The target was the mercuric resistance operon regulatory protein.

Target sequence (residues cited without a prefix): MTGMTIAGLAREGDVGVETIRYYQRRGLLDTPDRPINSGSGGGIRRYGPEDVRRLRFIRSAQGAGFTLEQIGELLALDATDDRARARELASERITVLDAKIEELERVRASLRHLAHECGNGSAGPCPILAAFDHA

Starting antibody Fv (heavy chain H: and light chain L:, each numbered sequentially): VH: EVQLVQSGAEVKKPGSSVKVSCKASGYTFSNSAISWVRQAPGQGLEWMGVIAPGYDSTNYAQKFQGRVTITADESTSTAYMELSSLRSEDTAVYYCARYKLYQSRRLDYWGQGTLVTVSS VL: NFMLTQPHSVSESPGKTVTISCTRSSGSFGKNPAQWYQQRPGSAPTTVIYENNERPSGVPDRFSGSIDSSSNSASLTISGLKTEDEADYYCQSRDSSTSSLVFGGGTKLTVL

All structures and binding effects were computed rather than measured, and experiments might show otherwise.

L:Ser97Tyr was predicted to be neutral for binding. In CDR-L3, serine and tyrosine alike only grazed target Asp81 and Arg83, so the larger ring found no firm contact. The starting design remained the template, the best design so far and the basis for the next candidate.

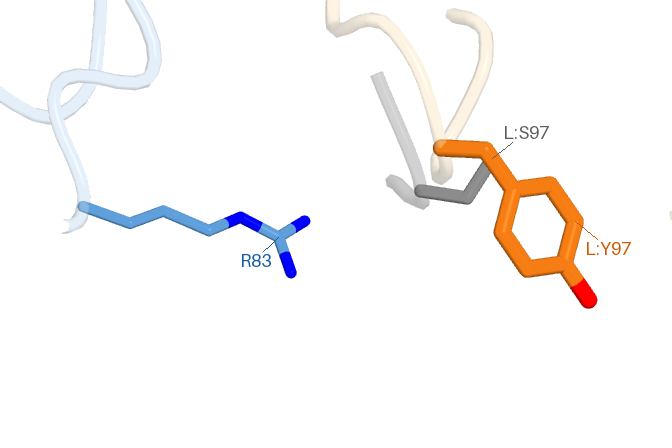
L:Ser97Tyr near target Arg83, with the old side chain gray, the new one orange and target residues blue. Throughout, dashed lines are the polar contacts of just the one model drawn; the discussion ignores those that don't recur across predictions.

With L:Arg94His on the binder, predicted binding rose relative to the template. The CDR-L3 arginine had only brushed target Asp78, and histidine made no steady contact. Elsewhere, H:Leu101 and H:Tyr102 gained packing against Arg54, while H:Asn31 and H:Tyr55 lost hydrogen bonds to the target backbone. The benefit may therefore have been indirect. The replacement was kept.

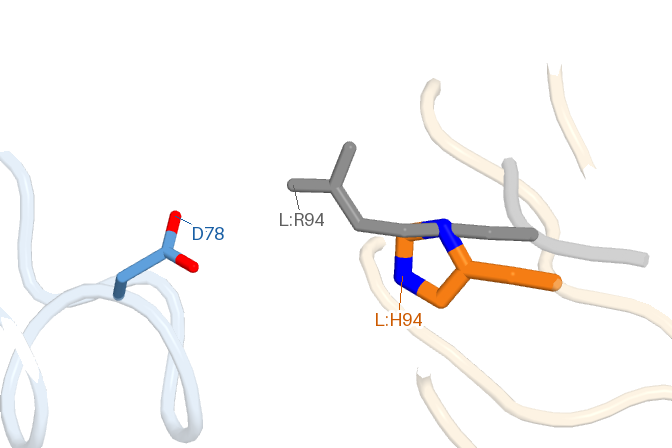
L:Arg94His with target Asp78.

Introduced into the binder, H:Gln103Gly improved the computed affinity. Glutamine in CDR-H3 had rested against target Arg53 and hydrogen-bonded to it, whereas glycine scarcely reached Arg53 or Glu50. Among other changes, H:Lys100 gained a salt bridge to Glu50 and H:Tyr55 recovered its bond to the Glu73 backbone. Glycine may have let the loop settle more comfortably, and it was carried forward.

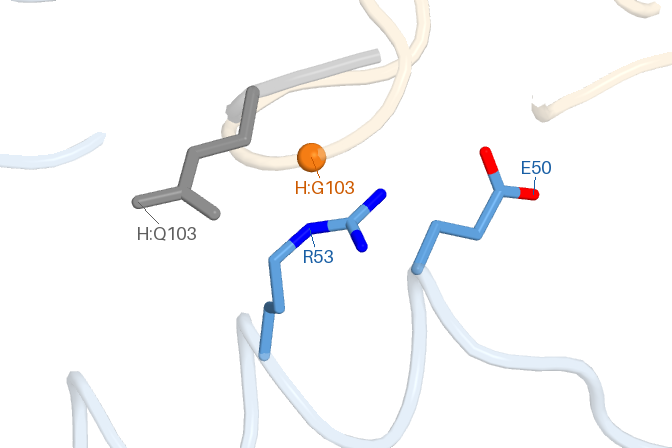
H:Gln103Gly with target Glu50 and Arg53.

The L:Ser99Gly candidate's predicted affinity decreased. This CDR-L3 serine had packed against target Asp81, which glycine hardly touched, and H:Ser104 also lost a hydrogen bond to Glu50. The small polar side chain appeared to supply a useful contact, and the template kept it.

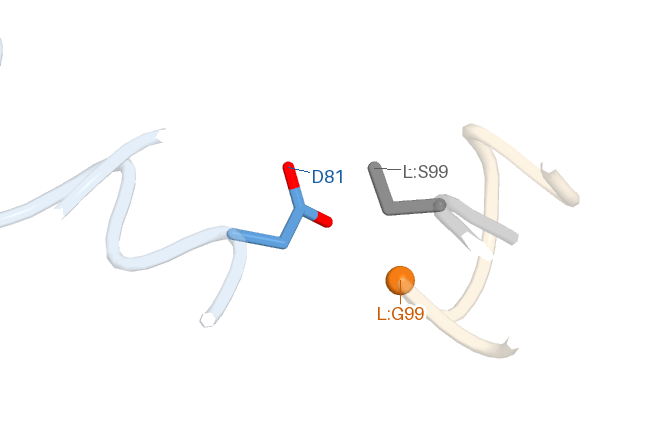
L:Ser99Gly with target Asp81.

H:Ala52Glu was predicted to be highly unfavorable for binding and was rejected. The CDR-H2 alanine had sat against Ala76 on a target helix. The candidate could not be placed reliably on the target, so its contacts were unknown, but a long, charged side chain probably did not fit this close, nonpolar site.

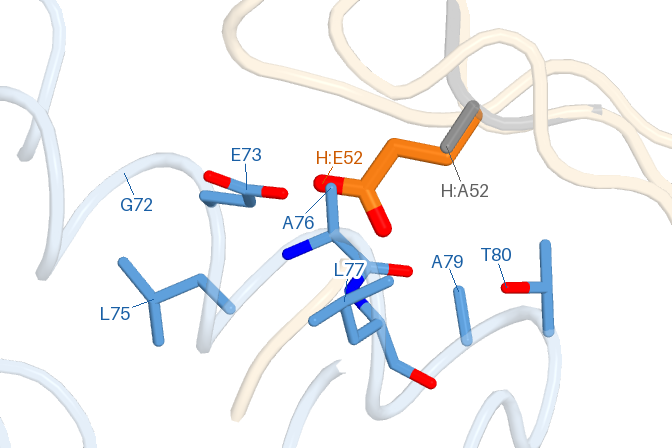
H:Ala52Glu laid onto the template's pose, with target residues including Glu73, Ala76, Leu77 and Thr80.

With H:Tyr102Trp + H:Gly103Thr, modelled binding fell below that of the template. Tryptophan retained packing against target Phe57 and Leu75 and exchanged Arg53 for Asp78, while threonine met Arg53 and hydrogen-bonded to it. The H:Lys100 salt bridge to Glu50 was lost. Added bulk may have hindered CDR-H3, although the two effects could not be separated. Neither replacement was kept.

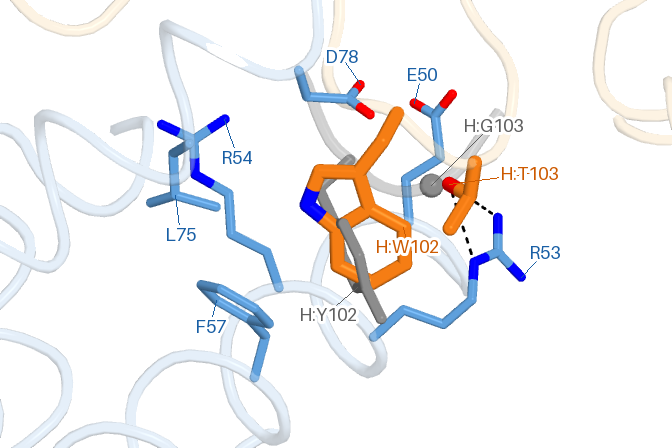
H:Tyr102Trp + H:Gly103Thr with target Glu50, Arg53, Arg54, Phe57, Leu75 and Asp78.

Introduced into CDR-H2, H:Asn59Tyr severely compromised the predicted affinity. Asparagine had lain against target Thr80, and no dependable binding arrangement emerged for the tyrosine candidate. A lack of room for the ring was a plausible but unconfirmed cause. The template was unchanged.

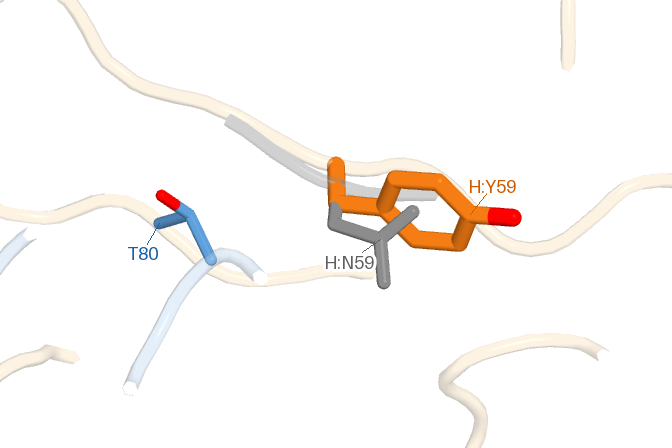
H:Asn59Tyr with target Thr80.

The H:Tyr55Phe + H:Arg106Val candidate's computed affinity decreased. In CDR-H2, tyrosine had contacted target Gly72, Glu73 and Ala76 and hydrogen-bonded to the Glu73 backbone. The binder shifted, and phenylalanine, which lacks the hydroxyl, lay against Glu73, Leu77, Arg85 and Leu89 without that bond. In CDR-H3, valine gave up the arginine's salt bridge to Glu50 and made no lasting contact. Either loss could have contributed, and the pair was dropped.

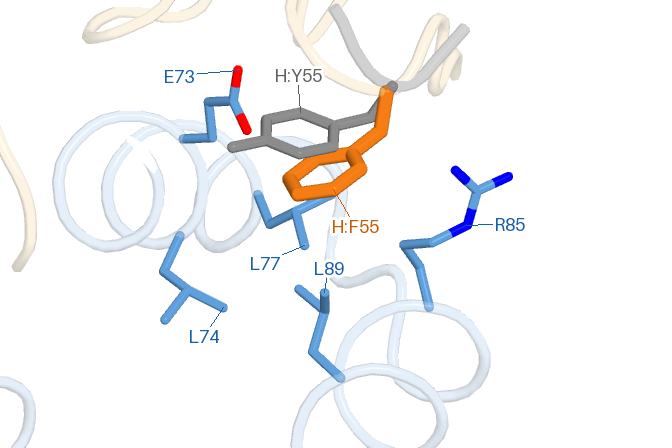
H:Tyr55Phe with target Glu73, Leu74, Leu77, Arg85 and Leu89, the template laid onto the new pose.

H:Leu101Gly was predicted to be favorable for binding. Leucine had packed against target Arg54, Leu75 and Ala76, whereas glycine only skimmed Arg54 and Asp78. However, hydrogen bonds formed from the H:Gly103 backbone to Arg53 and from H:Ser57 to Asp82. As at H:103, removing a side chain may have helped CDR-H3 fit the helical surface. This candidate became the template.

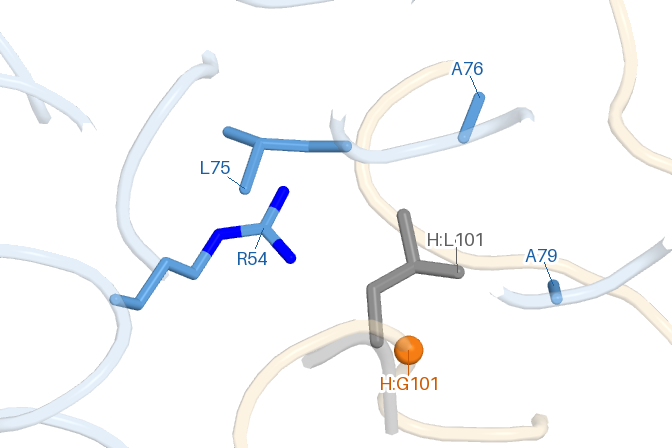
H:Leu101Gly with target Arg54, Leu75, Ala76 and Ala79.

With H:Asn31Tyr + H:Arg106Asn, predicted binding rose above that of the template. The original CDR-H1 asparagine had packed only against target Gly27. Tyrosine also reached Leu28, Glu69, Gly72 and Glu73, spanning a loop and a helix while preserving the backbone hydrogen bond to Arg54. H:Asn106 lost the salt bridge to Glu50 and had no stable partner. The ring's wider coverage may have helped, but this comparison did not isolate it. Both replacements were carried forward.

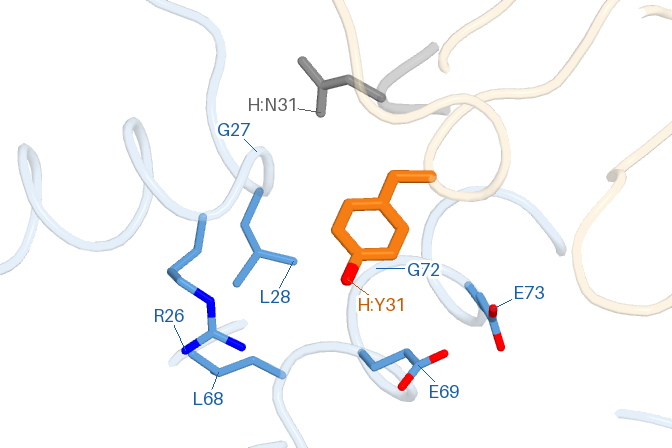
H:Asn31Tyr with target residues including Gly27, Leu28, Glu69, Gly72 and Glu73.

Introduced into CDR-L2, L:Glu54Gln conserved the modelled affinity. Both similarly sized side chains rested on target Pro49, suggesting that this contact did not need a charge. H:Tyr55 lost a hydrogen bond to Glu73 without evident cost. The replacement was not adopted.

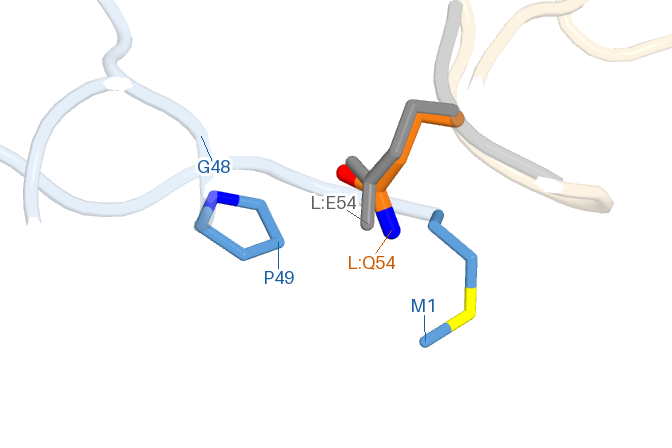
L:Glu54Gln with target Met1, Gly48 and Pro49.

The H:Asp108Ile candidate's predicted affinity decreased. The CDR-H3 aspartate had been close to target Asp30, and isoleucine removed this potential repulsion without making a steady contact. Despite some gains in CDR-H2, H:Tyr31 lost packing against Glu69 and Glu73, as did H:Val50 against Ala79. The direct contacts did not explain the result, although aspartate may have supported the loop's shape. It was retained.

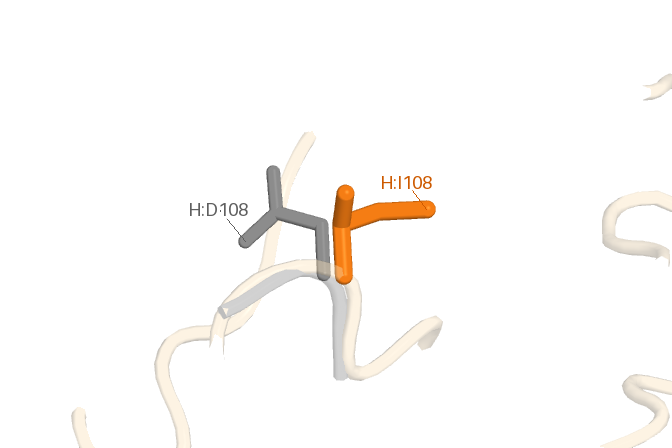
H:Asp108Ile, the template laid onto the new pose, with no target residue near enough to draw.

H:Tyr31Asp + H:Lys100Arg was computed to be strongly unfavorable for binding. Aspartate reduced the tyrosine's broad contact to a glancing touch on target Gly27, and the binder shifted. Arginine kept the lysine's salt bridge to Asp30, added packing there, and remained near the like-charged Arg54. Losing the ring and placing an acid near Glu69 and Glu73 seemed the likelier cause, though neither replacement was tested alone. Both were rejected.

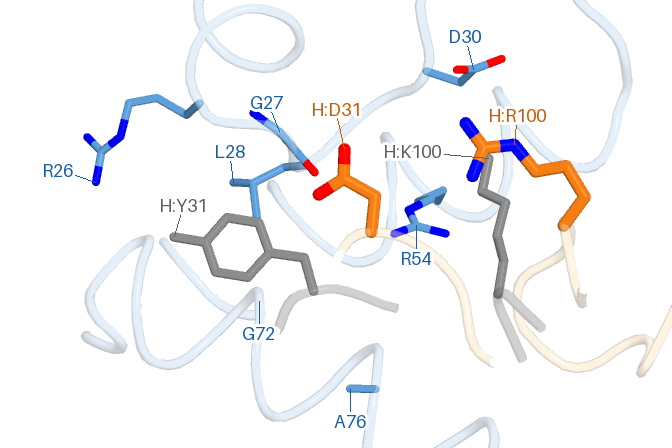
H:Tyr31Asp + H:Lys100Arg with target residues including Gly27, Leu28, Asp30 and Arg54.

With L:Asn53Gln, predicted binding stayed level with the template. This CDR-L2 position made only marginal contact with target Met1 before and after, so lengthening the amide side chain apparently offered nothing. The template was unchanged.

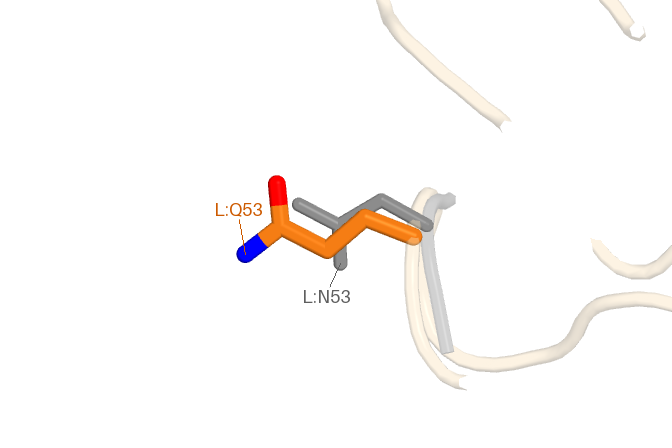
L:Asn53Gln, with no target residue near enough to draw.

Introduced together, H:Tyr102Trp + L:Tyr50Phe greatly compromised the expected affinity. Tryptophan still contacted target Phe57, Leu75 and Asp78, but lost packing against Arg53 and Arg54 and the backbone hydrogen bonds to Arg54 and Asp78. In the light-chain framework, phenylalanine stayed against Glu50 but lacked the hydroxyl to hydrogen-bond to it. Each replacement removed polar contacts, so neither could be singled out, and neither was kept.

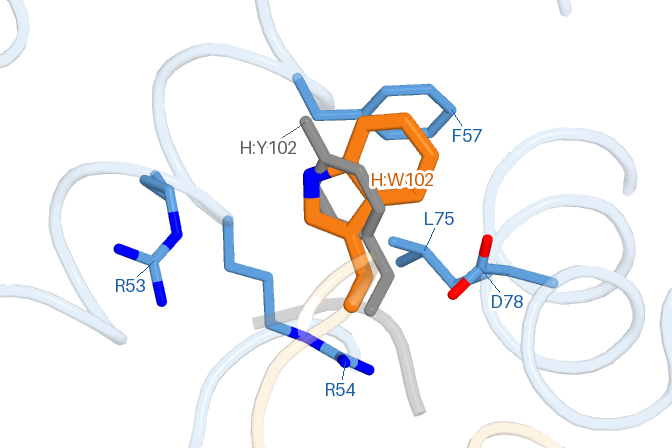
H:Tyr102Trp with target Arg53, Arg54, Phe57, Leu75 and Asp78.

The H:Tyr31Asn candidate's predicted affinity decreased. Asparagine hydrogen-bonded to the backbone of target Arg26 and Gly27 but gave up the contacts with Leu28, Glu69, Gly72 and Glu73. Because H:Asn106 stayed in place, this reversion isolated the tyrosine's contribution and suggested that broad packing outweighed those local bonds. Tyrosine was retained.

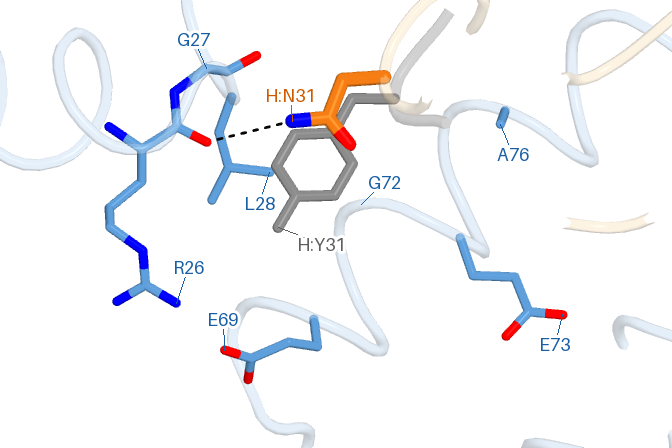
H:Tyr31Asn with target residues including Arg26, Gly27, Leu28, Glu69 and Glu73.

The best design overall carried H:Asn31Tyr + H:Leu101Gly + H:Gln103Gly + H:Arg106Asn + L:Arg94His. It was predicted to bind far better than the starting design, with a confidently modelled interface.

Final sequences: VH: EVQLVQSGAEVKKPGSSVKVSCKASGYTFSYSAISWVRQAPGQGLEWMGVIAPGYDSTNYAQKFQGRVTITADESTSTAYMELSSLRSEDTAVYYCARYKGYGSRNLDYWGQGTLVTVSS VL: NFMLTQPHSVSESPGKTVTISCTRSSGSFGKNPAQWYQQRPGSAPTTVIYENNERPSGVPDRFSGSIDSSSNSASLTISGLKTEDEADYYCQSHDSSTSSLVFGGGTKLTVL

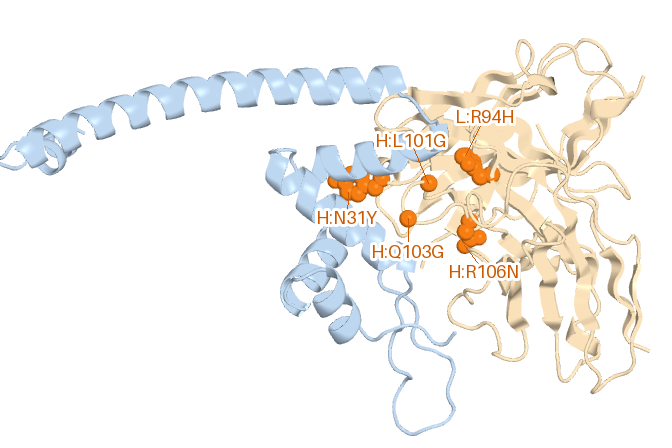
The final complex, with the target pale blue, the binder pale orange and side chains that differ from the start as orange spheres.

The predictions favored an interface carried largely by heavy-chain tyrosines. H:Tyr31 spanned target Gly27, Leu28 and the helix around Gly72, H:Tyr55 met Glu73, Leu77, Arg85 and Leu89, and H:Tyr102 lay among Arg53, Arg54, Phe57, Leu75 and Asp78. Glycine was preferred on both sides of H:Tyr102, probably for space or flexibility, and histidine was preferred to arginine at L:94. Compact side chains suited the stretch from Ala76 to Asp81: nonpolar H:Ala52 and polar H:Asn59 and L:Ser99. Around these contacts, H:Arg98 and H:Lys100 paired with Asp30, H:Arg105 with Asp78 and L:Glu51 with Arg53, while L:Tyr50 hydrogen-bonded to Glu50.

The predictions argued most strongly against a long acidic side chain at H:52 and a bulky ring at H:59. They also disfavored losing the ring at H:31, the serine at L:99 or the aspartate at H:108. Tryptophan at H:102 and phenylalanine at H:55 or L:50 appeared best avoided too, although that evidence came only from paired replacements.